Engineer: The target is the dinitrogenase iron-molybdenum cofactor biosynthesis domain-containing protein from Thermoprotei: MKVAAPVAKRGKELLLFPHFGRAPYFAFAEVEEGKVISVEVVENSYKEHEHGRGGGVLGLILSRKPECLVALGMGERAFEQLAEEGVKVYFYPSKEGEMPPFEQAIEAVVSGKLKEATEAVEAEEEHRGHHNRNEE

The starting nanobody, numbered sequentially, is: QVQLQESGGGLVQPGGSLRLSCAASGTTDNSYLMGWYRQAPGKERELVASILGLRTTDYAESVEGRFTISRDNVKNTLYLQMNSLKPEDTAMYYCRDATTNSWGQGTQVTVSS

Structure prediction before any mutation:
Amino acid sequence: MKVAAPVAKRGKELLLFPHFGRAPYFAFAEVEEGKVISVEVVENSYKEHEHGRGGGVLGLILSRKPECLVALGMGERAFEQLAEEGVKVYFYPSKEGEMPPFEQAIEAVVSGKLKEATEAVEAEEEHRGHHNRNEE
Amino acid sequence: QVQLQESGGGLVQPGGSLRLSCAASGTTDNSYLMGWYRQAPGKERELVASILGLRTTDYAESVEGRFTISRDNVKNTLYLQMNSLKPEDTAMYYCRDATTNSWGQGTQVTVSS
């Protein structure tokens, strides 16, 4: 079973990243008999706010053929597109501002602690970024 | 690339203990999943133990409760503490970085009276 997740790096740790499309990386774990046997970490070259590149993030994910994806949240459009392609989506519970370890999310999916989502859930991160909306 | 070098193998009596070490060098910042594998003569290489991140471990059923995997991020070293060794633990033991699919050369463990 291959499980994908949006992640950030902290040393040798991978942490779930709240904003699905802006995640700096995506991790893909191969799980066999309940054991993680390999992990691929792929840089998200589409993490910028270019709307015409939304399909790029999904293409990156789908090209690795994950069976499942676990995230803290995602937008409705991304959720619907993943579900249409047969990817089972799970949302890992977290407190505002928290970035849980990737391996805890994998364990939750594999153990059946999480139920497959039927609709999108927004992450509890307030994205106030120093975004200058005055710039053209 | 990551380069891996195992050490700590040897000859030990049944019931004894050994501690294997795997020194990692090169681009170690991306070593998220590390593991120990073993291959006995005439058998396929099998996963013995793995560690994802800092503390998420997994073990083959045959070694559960007897072996302990750990890592030291400062020394970039992976360890396998092997207790209550049995003759069936006799094998070549390999260190693997399962993020980069890099392998060490192996260290022999022989459990014999």

Analyst: Every structure and every gain, loss or tie here is computed, not measured.

Engineer: Would G53W/T99F outcompete the starting design for the target?

Analyst: No, it is predicted to lose badly. Binder G53 in CDR2 grazes target K12 and E103, and binder T99 in CDR3 grazes target V39. With both enlarged, no reliable pose emerges. The rings may lack room, but neither can be blamed individually.

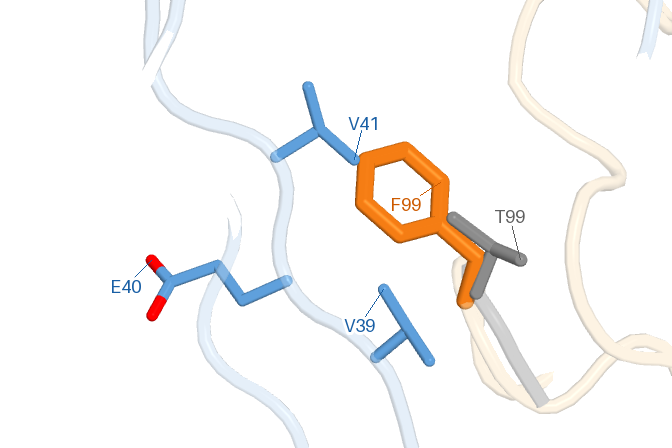
T99F overlaid on the earlier pose, with the old side chain gray, the new one orange and target V39, E40 and V41 blue. Throughout, dashed lines are the polar contacts of just the one model drawn; some don't hold up in repeat predictions, and the text doesn't count them.

Engineer: Does T99F alone help or hurt?

Analyst: It hurts predicted binding severely. The binder again has no dependable placement, so this mutation suffices to do the damage. Phenylalanine may fit poorly beside target V39.

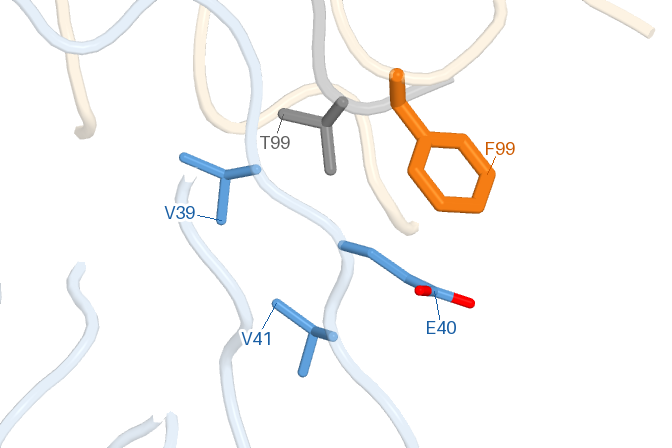
T99F with target V39, E40 and V41.

Engineer: Tighter or looser binding after S31F/Y32F/D58G?

Analyst: Looser, by prediction. In CDR1, binder S31 brushes target K12, and binder Y32 lies against target K9, K12, E13, L14 and V41. Binder D58 in CDR2 meets target K35. The new pose is too uncertain to reveal which change costs most.

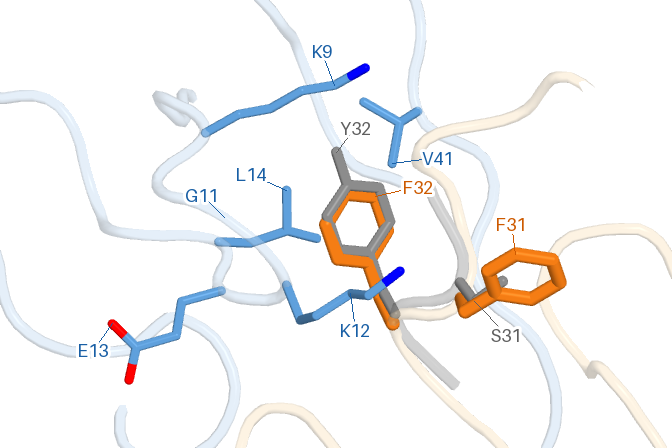
S31F/Y32F with target K9, G11, K12, E13, L14 and V41.

Engineer: Does D58S/A98G hold the target more tightly?

Analyst: Yes, its modelled grip is far tighter, and it becomes the incumbent. Binder S58 only skims target K35, while binder G98 keeps the backbone-to-backbone hydrogen bond with target V39. Binder Y32, T56 and R96 gain hydrogen bonds to target K9, E103 and S38, respectively, although Y32 leaves target E13. Smaller side chains may let the binder settle against the target strand, but neither mutation earns separate credit.

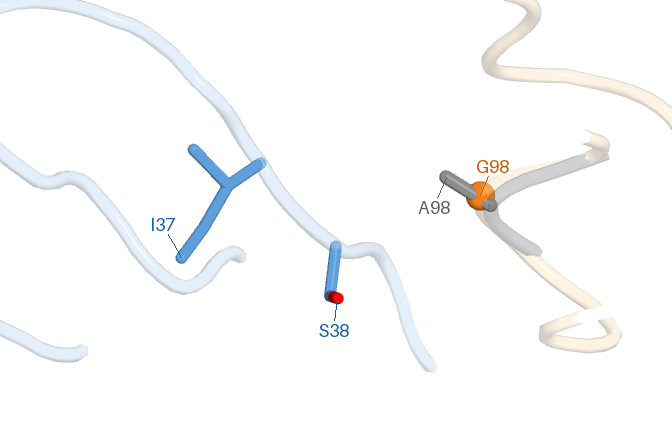
A98G with target I37 and S38.

Engineer: Does adding T99V make a better or a worse binder?

Analyst: A worse one, as computed. Valine, like threonine, hardly reaches target V39. Elsewhere, binder Y32 regains target E13 but loses its hydrogen bond to target K9. Since valine resembles threonine in size and phenylalanine also loses, the hydroxyl may matter.

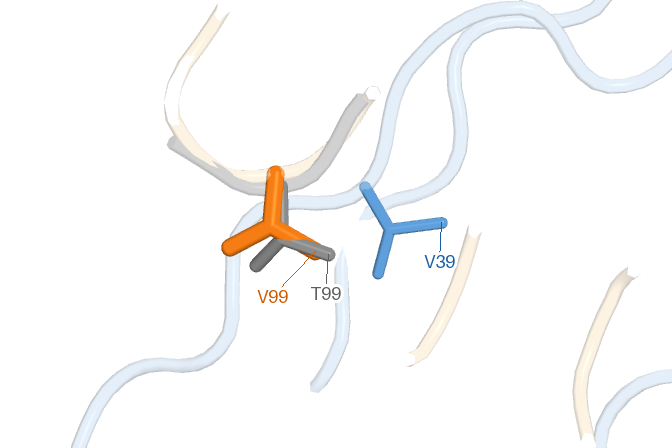
T99V with target V39.

Engineer: Would N30E/L54S/G98K outcompete the incumbent?

Analyst: No, it is expected to lose heavily. In the incumbent, binder N30 hydrogen-bonds to target K9, binder L54 rests on target E13, and binder G98 pairs with target V39. The variant cannot be placed reliably. Lysine might crowd the backbone pairing, though any of the three could contribute.

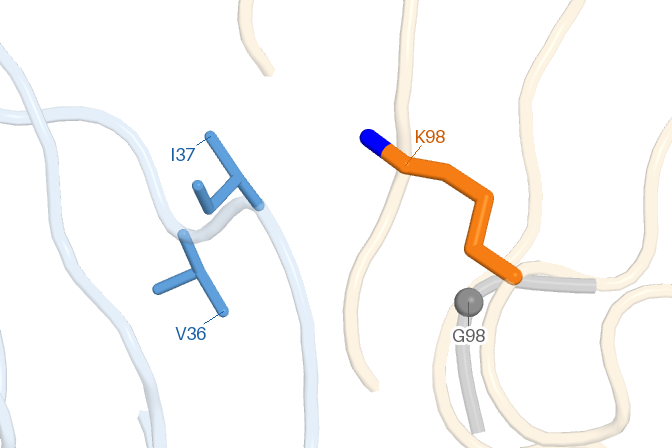
G98K with target V36 and I37.

Engineer: Does S31Y/L33Q/L54N help or hurt?

Analyst: It hurts greatly in the prediction. Binder L33 in CDR1 covers target V36, I37, S38 and V39, a largely nonpolar stretch that glutamine probably suits poorly. But the residues facing target K12 and E13 also change, and no trustworthy pose separates the effects.

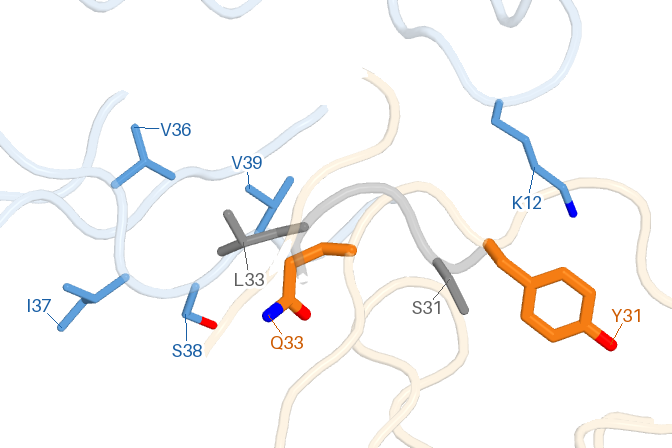
S31Y/L33Q with target K12, V36, I37, S38 and V39.

Engineer: Tighter or looser after Y32W/L54F?

Analyst: Much looser, as modelled. Binder W32 keeps the tyrosine's packing partners and adds target E13, but loses the hydrogen bond to target K9. Binder residue 54 shifts from target E13 to K12, and binder L52 leaves target V36. The added bulk may displace CDR2.

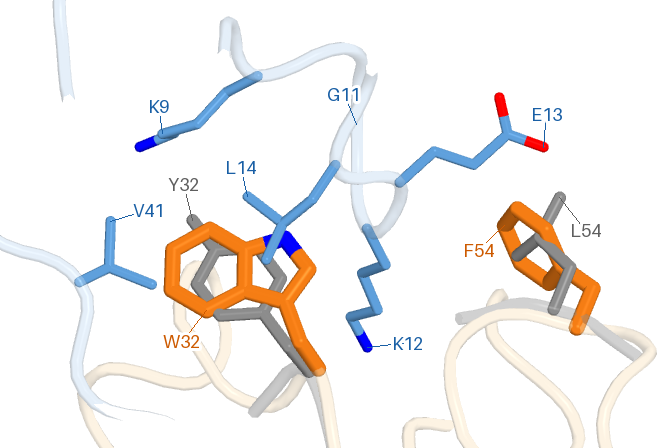
Y32W/L54F with target K9, G11, K12, E13, L14 and V41.

Engineer: Does S31D/Y32G hold on more tightly?

Analyst: No, its predicted grip loosens sharply, and its pose is unresolved. Glycine removes the ring that lies against target L14, V41, K9 and K12. That loss plausibly outweighs any attraction between binder D31 and target K12.

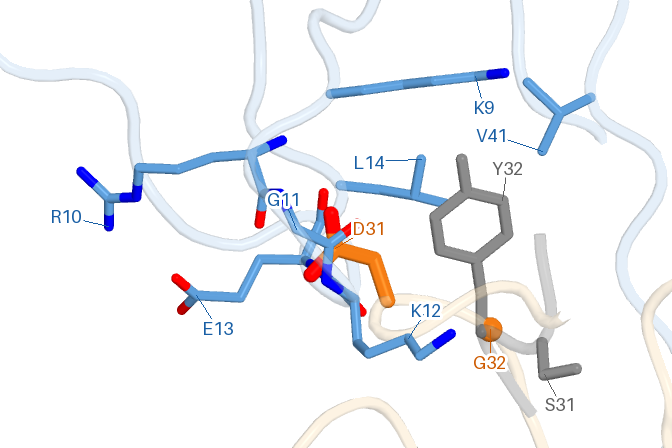
S31D/Y32G overlaid on the earlier pose, with target K9, R10, G11, K12, E13, L14 and V41.

Engineer: Is the binder better or worse with D29E/L33Q/S58N?

Analyst: Far worse, by prediction, with no convincing pose. In the incumbent, binder D29 only brushes target G11 and K12, as binder S58 does target K35. Both designs containing L33Q fall steeply, which suggests that leucine matters on the target strand without isolating it.

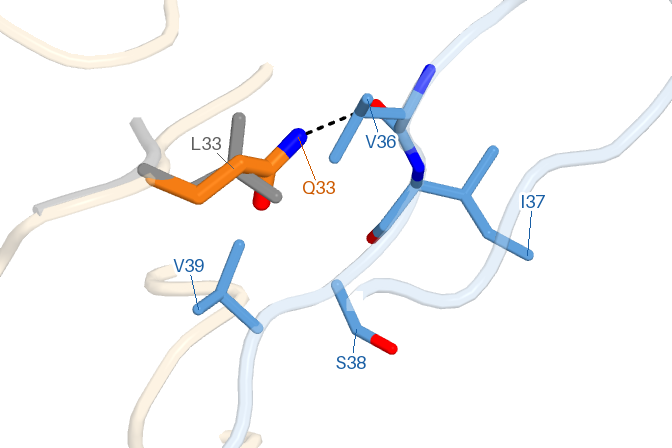
L33Q with target V36, I37, S38 and V39.

Engineer: Would S31T outcompete the incumbent?

Analyst: Plausibly not; they are predicted to be evenly matched, so the incumbent stays. Threonine turns a glancing contact with target K12 into a hydrogen bond. Such a bond may gain little if it merely replaces one with water.

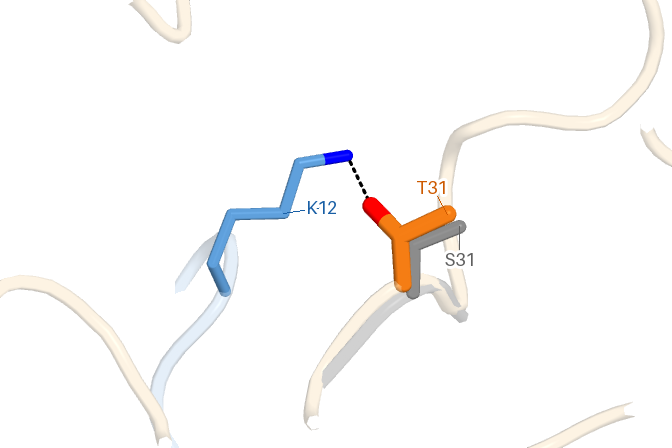
S31T with target K12.

Engineer: Does L52H/G53D help or hurt?

Analyst: It hurts computed binding badly. Binder L52 touches target V36 and E103, whereas histidine keeps only E103. Binder D53 brings a negative charge near that glutamate, probably repelling it. Binder T56 also stops packing against E103, and binder Y32 loses its bond to target K9.

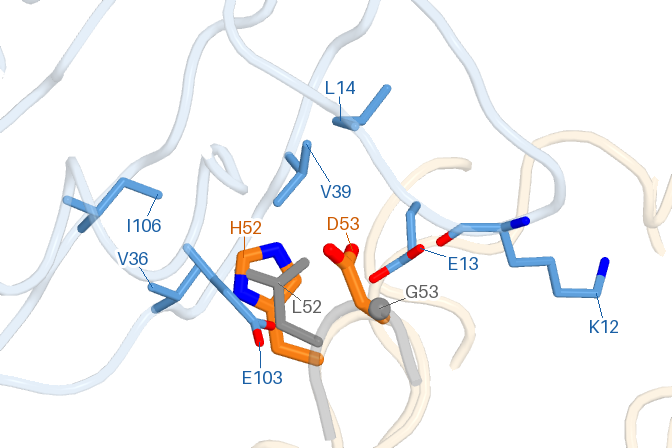
L52H/G53D with target K12, E13, L14, V36, V39, E103 and I106.

Engineer: Tighter or looser after T28Y/R96F?

Analyst: Looser, the prediction says. Binder T28 in CDR1 makes a backbone hydrogen bond to target K12, and binder R96 in CDR3 bonds to target S38 and the I37 backbone. The aromatic replacements lose these bonds and make only faint contact. Binder Y32 moves from target K9 and K12 to V39, F102 and E103, suggesting a shifted fit.

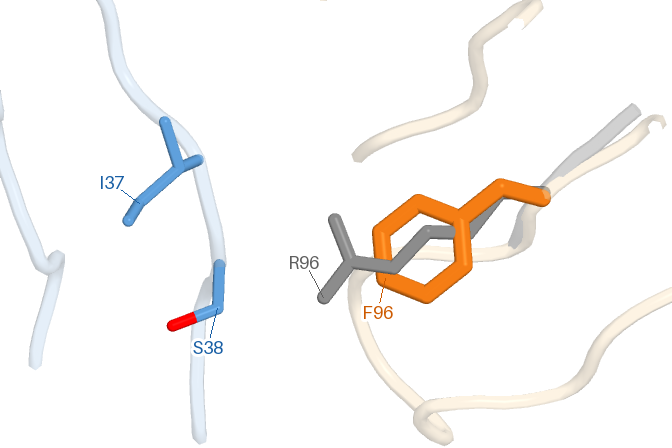
R96F with target I37 and S38.

Engineer: Does T28W grip the target more tightly?

Analyst: Seemingly not; its modelled grip loosens. Tryptophan lies against target K12, and binder D29 gains a salt bridge to that lysine, but the backbone hydrogen bond disappears. The new contacts apparently do not compensate.

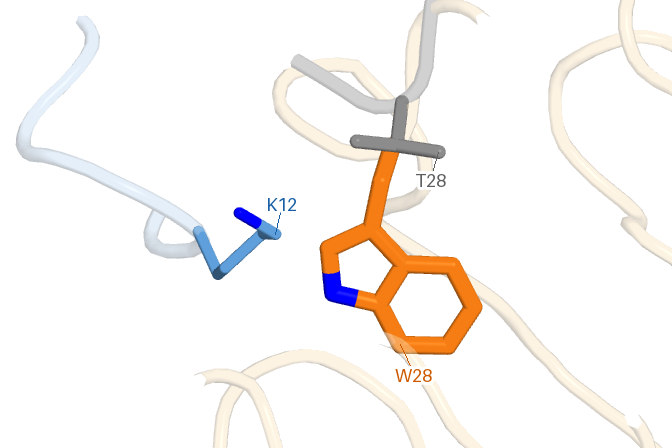
T28W with target K12.

Engineer: Does Y32F/S50G/Y59R make a better or a worse binder?

Analyst: A better one, as predicted, and the new incumbent. Binder F32 cannot hydrogen-bond to target K9, but retains the ring's packing and adds target E13, so that bond looks dispensable here. In CDR2, S50G gives up a faint contact with target V36, and R59, like the tyrosine, only grazes target K35. Binder S58 now rests on K35, and binder framework residue R71 on target K12. The contacts single out no one mutation.

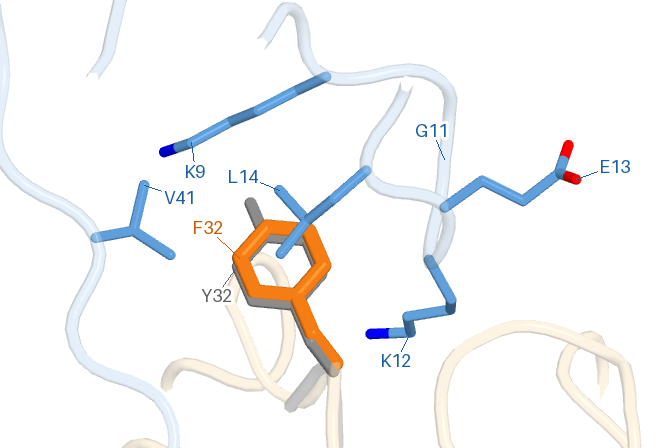
Y32F with target K9, G11, K12, E13, L14 and V41.

Engineer: Would adding L54G outcompete that incumbent?

Analyst: Yes, it is predicted to win, and it is kept. Leucine's packing against target E13 gives way to light contact with target E13 and E103. Binder L52 gains target V39, and binder S58 bonds to the backbone of target V36, although binder R96 loses its bond to target S38. Glycine may let CDR2 seat better. Serine and asparagine here lose only alongside other mutations, so their own effects are unknown.

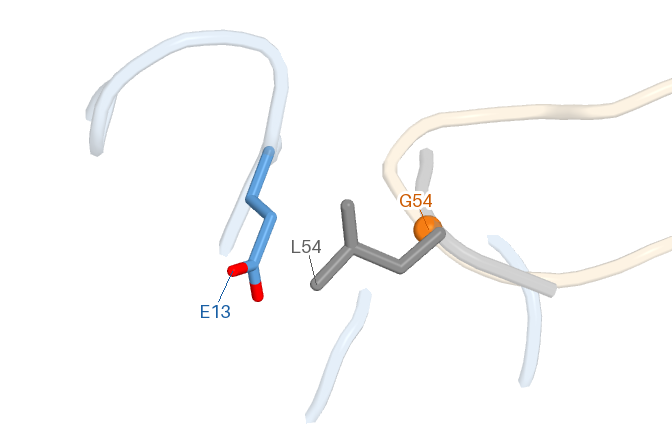
L54G with target E13.

Engineer: Which design is best overall?

Analyst: Y32F/S50G/L54G/D58S/Y59R/A98G, which is predicted to bind far better than the start and has a confidently modelled interface: QVQLQESGGGLVQPGGSLRLSCAASGTTDNSFLMGWYRQAPGKERELVAGILGGRTTSRAESVEGRFTISRDNVKNTLYLQMNSLKPEDTAMYYCRDGTTNSWGQGTQVTVSS

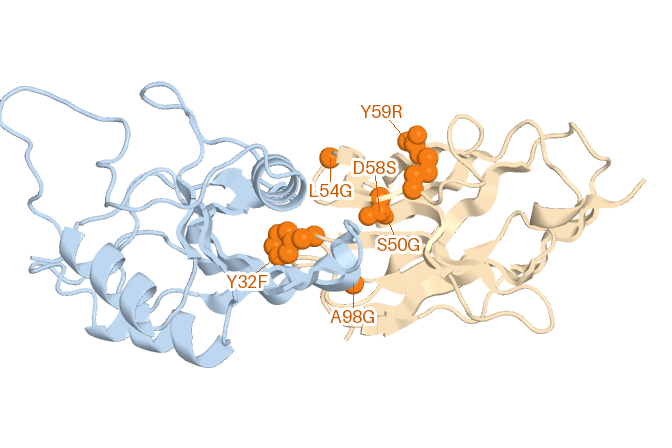
The final complex, with the target pale blue, the binder pale orange and side chains that differ from the start as orange spheres.

Engineer: What does this target want from a binder?

Analyst: The predictions favor a close fit along target strand K35 to V39. Binder L33 and L52 supply nonpolar packing, while binder S58, R96 and G98 hydrogen-bond to the backbone of target V36, I37 and V39, respectively. Nearby, they favor a phenylalanine-sized ring at binder position 32 against target K9, K12, L14 and V41, with binder T28 and N30 bonding to those lysines. Target E103 pairs with a positive charge, binder R55.

They also favor small residues at binder positions 50, 54, 58 and 98, though only L54G shows its benefit alone. They disfavor tryptophan at binder position 28 and valine or phenylalanine at 99. Combined mutations suggest also avoiding glutamine at 33, glycine or tryptophan at 32, an acid at 53, lysine at 98 and the loss of R96.